Q: The target is NADH-cytochrome b5 reductase 3, with the sequence: MKIGGTIEFRDPNGLLVYQGKGKFAICADKKSNPVIKTVKSVGMFAGGTGITPMLQVIRAIMKDRDDHTVYHLRFANQTEKDLLLRPELEELKNEHSECFKLWYMVDSGPEAWDYSQGFVNEEMIRDHLPPLEEEPLVLMCGPPCMIQYACLPNLDSVGHPKERSFAF

The starting minibinder is: QHALARAVEEALRILRENGYSPDDIEEIREFYEFALMQARNYERLLRRASSEEDRERIRRQLANAARINRKVLRDLLEKIRQ

Predicted starting complex, target first:
Amino acid sequence: MKIGGTIEFRDPNGLLVYQGKGKFAICADKKSNPVIKTVKSVGMFAGGTGITPMLQVIRAIMKDRDDHTVYHLRFANQTEKDLLLRPELEELKNEHSECFKLWYMVDSGPEAWDYSQGFVNEEMIRDHLPPLEEEPLVLMCGPPCMIQYACLPNLDSVGHPKERSFAF
Amino acid sequence: QHALARAVEEALRILRENGYSPDDIEEIREFYEFALMQARNYERLLRRASSEEDRERIRRQLANAARINRKVLRDLLEKIRQ
Repeated sequence: MKIGGTIEFRDPNGLLVYQGKGKFAICADKKSNPVIKTVKSVGMFAGGTGITPMLQVIRAIMKDRDDHTVYHLRFANQTEKDLLLRPELEELKNEHSECFKLWYMVDSGPEAWDYSQGFVNEEMIRDHLPPLEEEPLVLMCGPPCMIQYACLPNLDSVGHPKERSFAF
Repeated sequence: QHALARAVEEALRILRENGYSPDDIEEIREFYEFALMQARNYERLLRRASSEEDRERIRRQLANAARINRKVLRDLLEKIRQ
């Protein structure tokens, strides 16, 4: 067998390469040597168009039937009408329910909203990301204020180490 | 609302007069704007809550957010003083 595919995700500030079966090679910036992280589970915070690099990672995991990495997507937007690609995400959840955990967060939702309202907080991390003891890698992509003032401080407060976080 | 906006502008003016960089001052302003938006969101959620269980959960979230915001502000101020 020779299909040892790697999926590379490039952005202006750093490089993340998914190498399969929970293995990530991560450069914090263009000049850093990669650090290898192998994890059983991945937490993902996506806001707005930040969903795009998350989907690239998700599809790379799904491509390999022997990849049992569990991934939790927390997709944040202002309203439920702003949730890009929702039909596609629901389809992926239905097809991959054992490993793909999907949760939405909106600033303002309809009265009968089944998901979260508000900003990323400790409760949301404890309830909707992999447990801290699983030592997950946490990926973040979205508005800078979401990452800087909501995601990172609450991850720190819950006890997720900075070394297991990557912001696109 | 008018008093809060005036207090924020006065605090930013004082920071400029004490030689803090424009980038540092802007970061503090962005944090205050985030914190205000967050507080308004929790107030809206409290007004819309239909059960005491939901109101208590939201109050707990707000208290935790306030605690974390105080730590973030302290860290920001320590950073710019060094």

A: All structures and changes in binding discussed here are computed, and none has been confirmed by measurement.

Q: Would F31Q with M37W, both in the binder's helix 2, likely compromise its hold on the target?

A: Yes, likely so. In the parent sequence, F31 rests against target Y149 and M37 against target F119. The variant has no reliable predicted placement. Glutamine gives up an aromatic contact and tryptophan adds bulk, but either could be responsible.

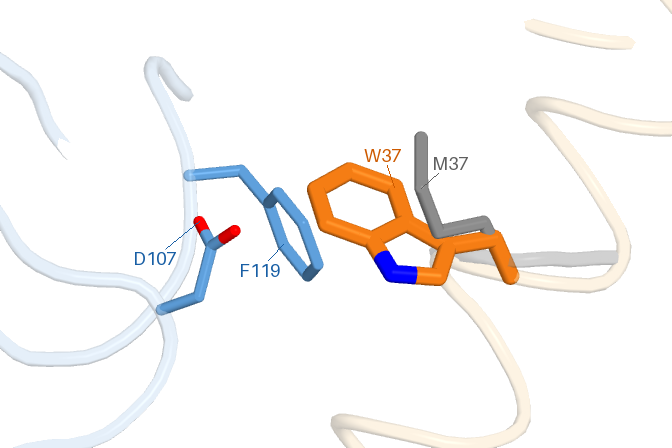
M37W beside target D107 and F119, with the old side chain gray, the new one orange and target residues blue. The close-ups each come from a single predicted structure, whose polar contacts are dashed; only those that persist from model to model count as bonds in the text.

Q: Is the L45V and I68K variant predicted to bind less well than the parent sequence?

A: Yes, weaker binding is predicted. L45 in helix 2 touches target Q117, while I68 in helix 3 nestles among target E122, P153, N154 and S157. The variant's position is uncertain. Valine may fall short, or lysine's charge may suit a packed site poorly.

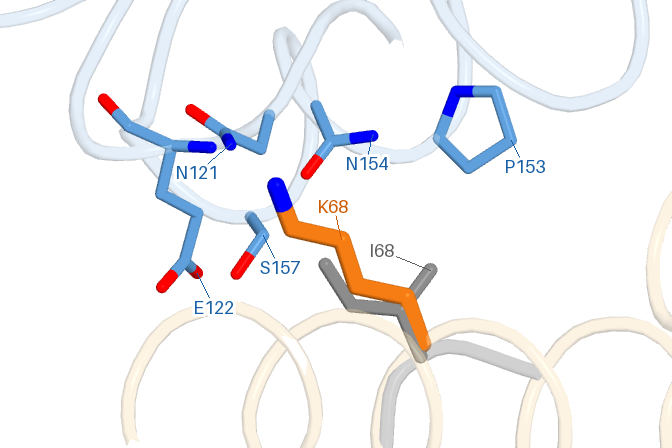
I68K overlaid on the parent's pose, near target E122, P153, N154 and S157.

Q: Does F31V with Q61K improve predicted binding?

A: No, it is predicted to make binding worse. Valine removes the ring that meets target Y149, and lysine replaces a helix 3 glutamine that hydrogen-bonds to target E123. Lysine could in principle pair with that glutamate, but no dependable complex emerges to show it.

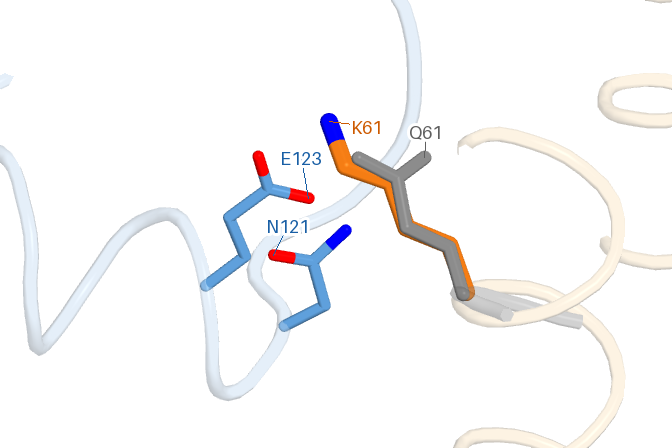
Q61K overlaid on the parent's pose, near target N121 and E123.

Q: Would I68L alone likely loosen the binder's grip?

A: Yes, it probably would. The fit against target E122, P153, N154 and S157 gives way to an uncertain placement. Leucine matches isoleucine in size and is similarly hydrophobic but branches farther from the backbone, so this site seems to select for shape.

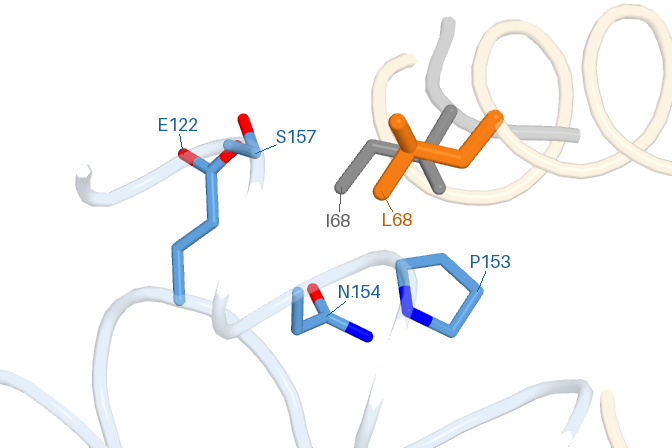
I68L with target E122, P153, N154 and S157.

Q: Would the variant with E30D, in helix 2, be expected to bind less well than the parent sequence?

A: No, better binding is expected, and it becomes the new parent. Aspartate keeps the charge on a shorter side chain, and both residues only graze target Y149. Elsewhere, binder R48 gains a hydrogen bond to target Q117, though the local contacts do not explain the benefit.

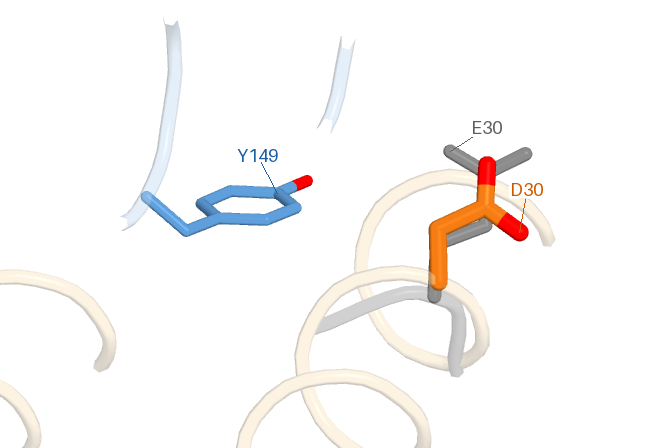
E30D beside target Y149.

Q: Does Q38M with N41Q improve predicted binding?

A: No, the prediction is much worse. In helix 2, Q38 lies against target F119 and N41 hydrogen-bonds to the backbone of target D107. The variant finds no settled position. Glutamine's extra carbon may misplace the bonding amide, although Q38M could equally be at fault.

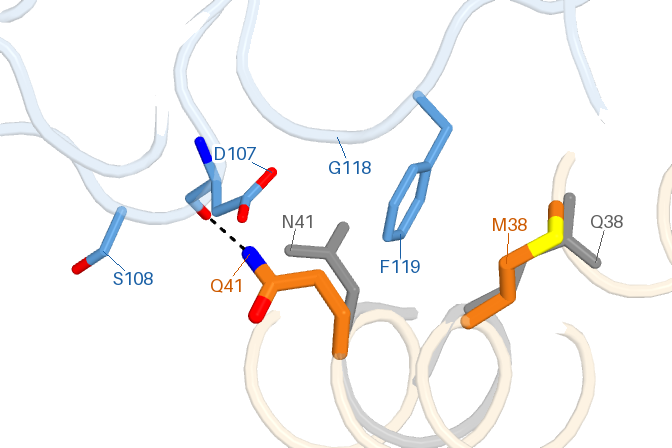
N41Q and Q38M with target D107, S108, G118 and F119.

Q: Would H2N with M37R likely compromise the hold?

A: Unlikely; the hold would probably tighten, and both mutations are kept. Position 2, in helix 1, has no lasting target contact either way. M37 rests on target F119, whereas arginine only brushes F119 and C145. Close methionine packing thus seems dispensable, but the contacts do not account for the gain.

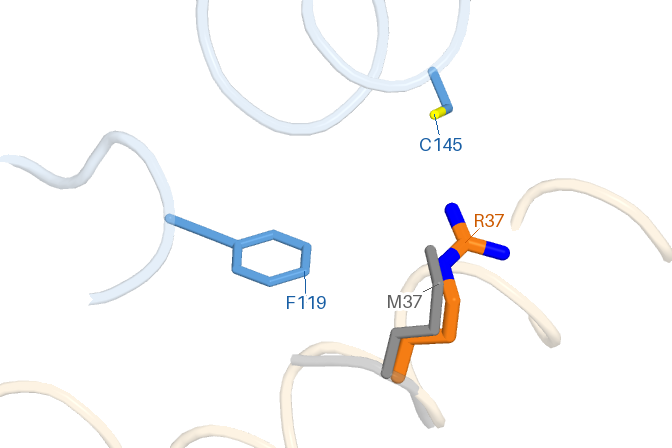
M37R with target F119 and C145.

Q: Is weaker binding predicted for R57W, I68K and K71H together in helix 3?

A: Yes, far weaker binding is predicted. In the parent, R57 leans on target E123, I68 fills its site by target P153, and K71 skims target D156. The variant cannot be placed reliably. Losing positive charges near acidic residues may hurt, as may replacing I68 again.

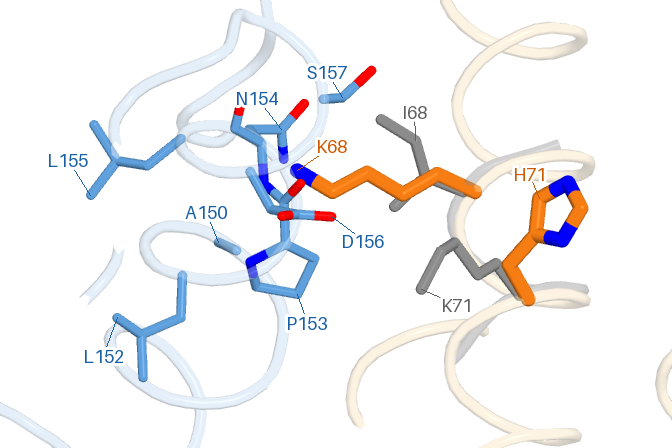
I68K and K71H overlaid on the parent's pose, near target P153, N154, D156 and S157.

Q: Does combining E33R and A35M in helix 2 with L62E in helix 3 improve computed binding?

A: No, computed binding is much worse. None of these positions steadily touches the target before or after, yet binder I68 loses contact with target S157. A bulkier residue at 35 or a charge at 62 might disturb the binder's own packing.

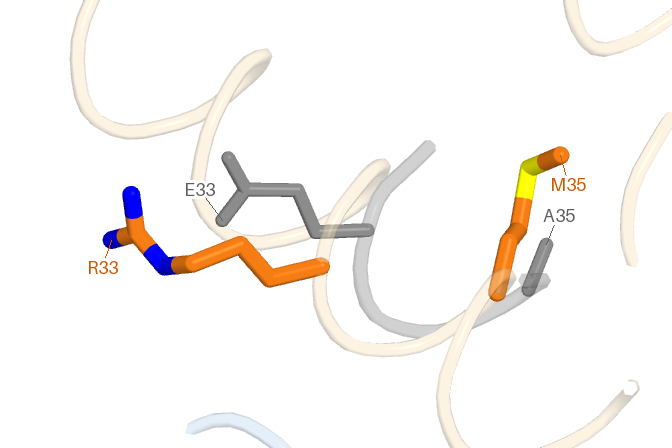
E33R and A35M, with no target residue near enough to draw.

Q: Would F34Y, Y42F and Q61Y likely compromise the hold?

A: Yes, and probably severely. In the parent, helix 2's F34 contacts target F119, Y149 and A150, while Y42 and Q61 hydrogen-bond to target N121 and E123, respectively. The variant docks differently: Y34 meets target P12, T52, P53 and Q56, Y61 meets target I7 and E8, and F42 has no steady partner. Altering these polar groups may undermine the original fit.

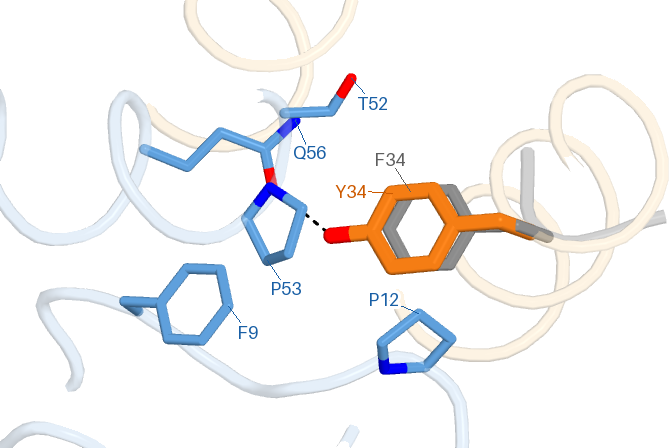
F34Y with the old binder overlaid on the new pose, near target P12, T52, P53 and Q56.

Q: Would the F31Y and R67A variant be expected to bind less well than the parent sequence?

A: Yes, much weaker binding is expected. Alanine cannot make the salt bridge from helix 3's R67 to target E122, and tyrosine adds a hydroxyl to the ring touching target Y149. With no trustworthy placement, their effects cannot be separated.

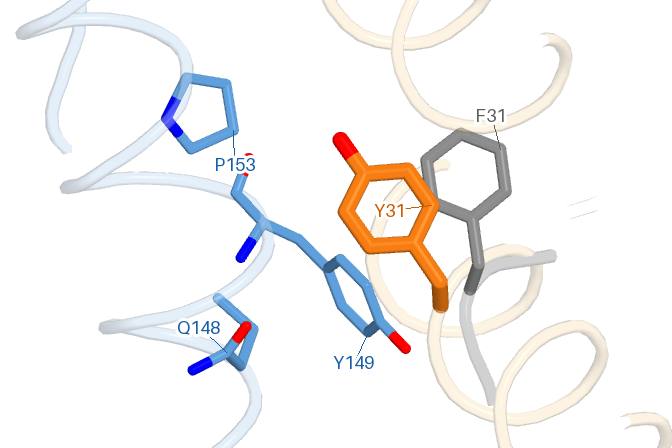
F31Y overlaid on the parent's pose, near target Q148, Y149 and P153.

Q: Does F31Y by itself improve predicted binding?

A: No, even alone it is predicted to be far worse. Tyrosine still rests against target Y149, but binder I68 loses contact with target N154. The hydroxyl may nudge the helices out of position. Together with the glutamine and valine variants, this suggests a preference for a large, wholly nonpolar ring.

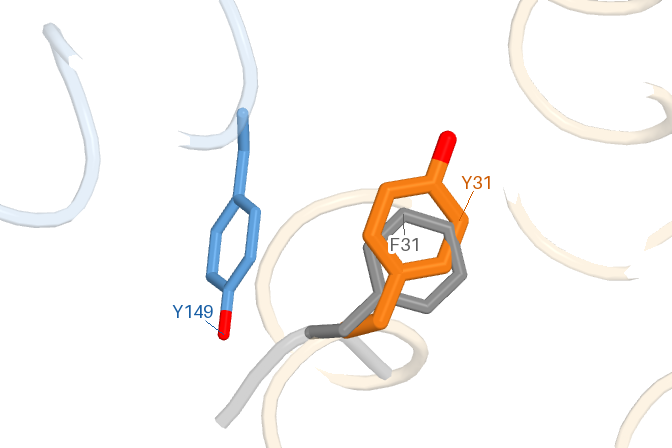
F31Y beside target Y149.

Q: Would E27D with R81L likely weaken the hold?

A: Unlikely; it would probably strengthen, and both mutations enter the parent. Position 27 in helix 2 keeps its backbone hydrogen bond with target Y149 as the acid shortens. Position 81, at the end of helix 3, makes no steady target contact with either residue. These contacts leave the gain unexplained.

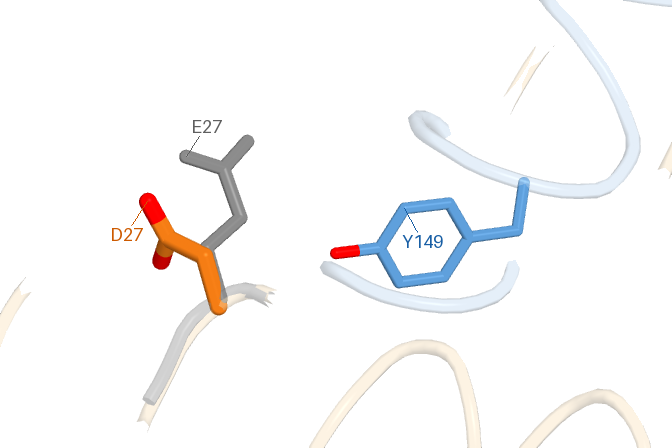
E27D beside target Y149.

Q: Is the I68H and L76W variant predicted to bind less well than the parent sequence?

A: Yes, far weaker binding is predicted, with no clear docking position. Histidine brings a flat, polar ring where isoleucine fits against target E122, P153, N154 and S157. L76, also in helix 3, has no steady target contact, but tryptophan there might crowd the binder itself.

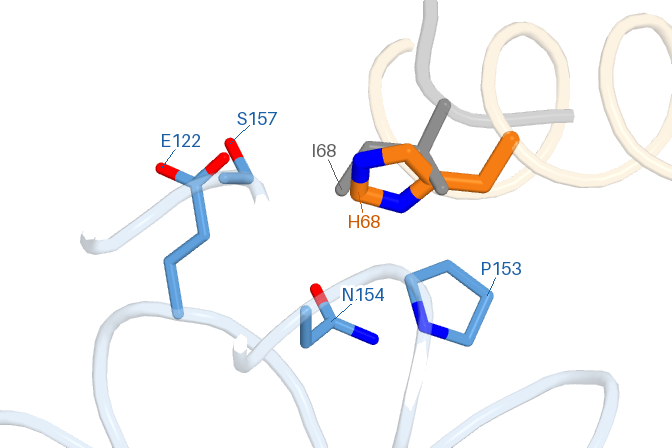
I68H with target E122, P153, N154 and S157.

Q: Does D30F with R48Y improve modelled binding?

A: No, it is predicted to be roughly neutral, so the parent stays. The binder docks differently, however. D30 grazes target Y149, whereas F30 lies against target C141 and G142. Helix 2's R48 hydrogen-bonds to the backbone of target G109, whereas Y48 has no steady partner. The tie therefore says little about aromatics in the original arrangement.

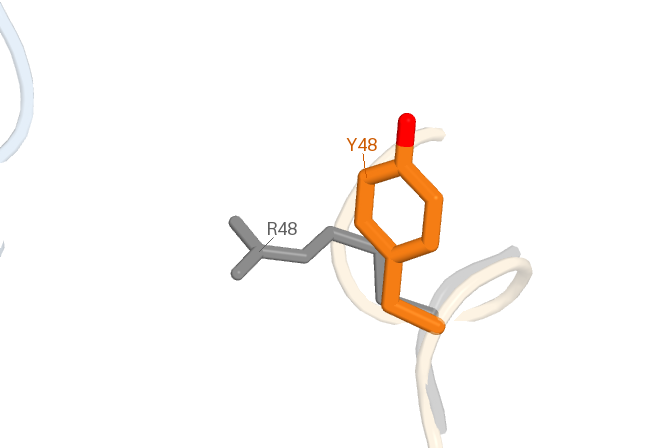
R48Y with the old binder overlaid on the new pose and no target residue near enough to draw.

Q: Would Y32R, E33R and R57Y likely compromise the hold?

A: Unlikely; it would probably tighten, and all three carry forward. Helix 2 positions 32 and 33 still lack steady target contacts, while Y57 lies against target E123, which R57 only grazes in the parent. Binder D30 now rests against and hydrogen-bonds to target Y149, and R37 forms a salt bridge with target D107. Meanwhile, binder F34 loses target A150 and I68 loses target E122. Added positive charge may suit this acidic surface, though no single mutation can be credited.

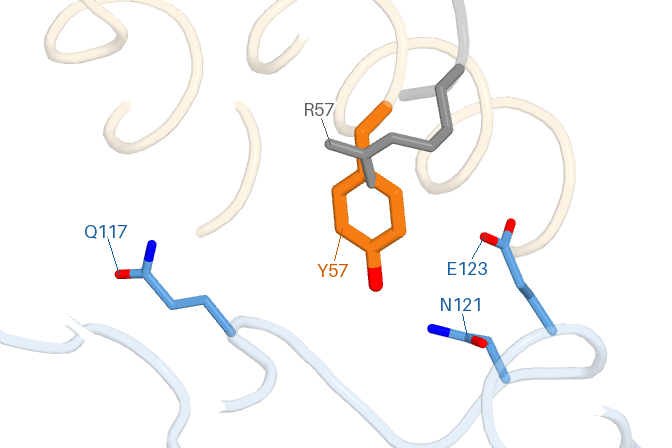
R57Y with target Q117, N121 and E123.

Q: Is weaker binding expected from V8A in helix 1 with E53A and Y57R in helix 3?

A: Yes, weaker binding is expected. Positions 8 and 53 have no steady target contact, and arginine, like tyrosine, touches target E123. Binder F34 regains target A150 but loses C145, I68 regains target E122, and R44 bonds to the backbone of target D107. However, binder D30 loses its hydrogen bond and packing with target Y149. Tyrosine at 57 may help seat the binder, but the alanines could also matter.

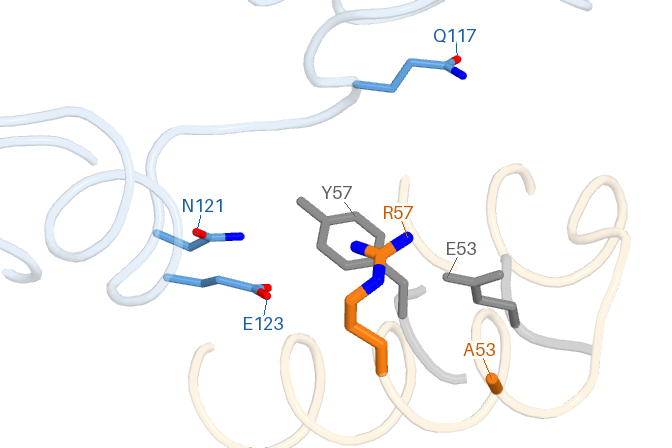
Y57R and E53A with target Q117, N121 and E123.

Q: Does L62Y with A66V, in helix 3, improve predicted binding?

A: No, predicted binding is much worse. Neither position steadily contacts the target before or after, yet the binder docks differently. Larger side chains may distort the packing between its helices.

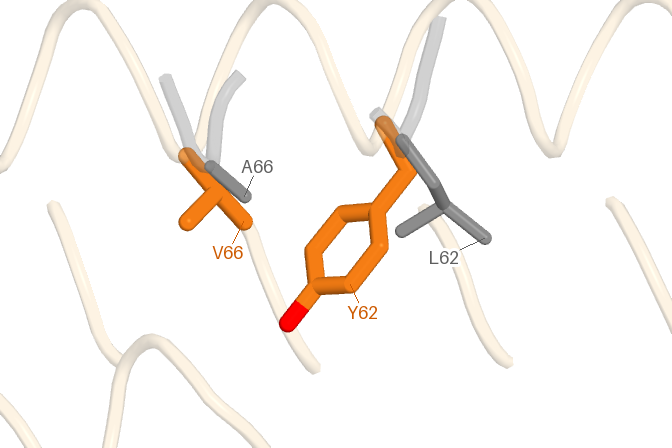
L62Y and A66V with the old binder overlaid on the new pose and no target residue near enough to draw.

Q: Which design comes out best overall?

A: The one carrying H2N, E27D, E30D, Y32R, E33R, M37R, R57Y and R81L. It is predicted to bind far better than the starting design, with a confidently modelled interface.

Its sequence is: QNALARAVEEALRILRENGYSPDDIEDIRDFRRFALRQARNYERLLRRASSEEDREYIRRQLANAARINRKVLRDLLEKILQ

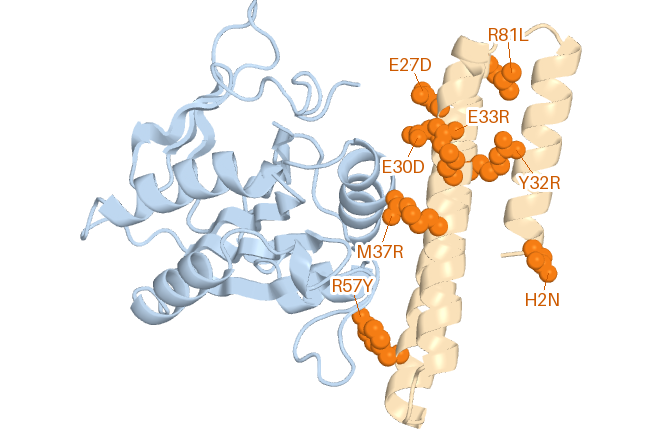
The final complex, with the target pale blue, the binder pale orange and side chains that differ from the start as orange spheres.

Q: What does this target want from a binder?

A: The predictions favor a closely fitted hydrophobic center. Binder F31 and F34 meet target Y149, with F34 also reaching F119 and C145. Binder I68 sits against target P153 and N154, and V72 against Y149 and P153. The clearest preferences are phenylalanine at 31 and isoleucine at 68, where even conservative single mutations lower predicted binding.

Around that center, the favored design places short acids, D27 and D30, by target Y149. Binder Q38 and Y42 contact target F119, Y57 rests against target E123, and N41, R44, L45 and R48 line the target loops around D107 to G109 and Q117. Binder Q61 hydrogen-bonds to target N121 and E123, and N64 to target N154. Positive side chains answer the target's acids: binder R37 pairs with D107, R60 with E123, R67 with E122 and K71 with D156. Most of these roles rest on modelled contacts or combined mutations.

The predictions argue against reshaping 31 or 68 and, less directly, against disturbing the hydrogen bonds at 41, 42 and 61. They also caution against adding bulk or charge at 35, 62, 66 and 76, which lack steady target contacts but may support the binder's fold.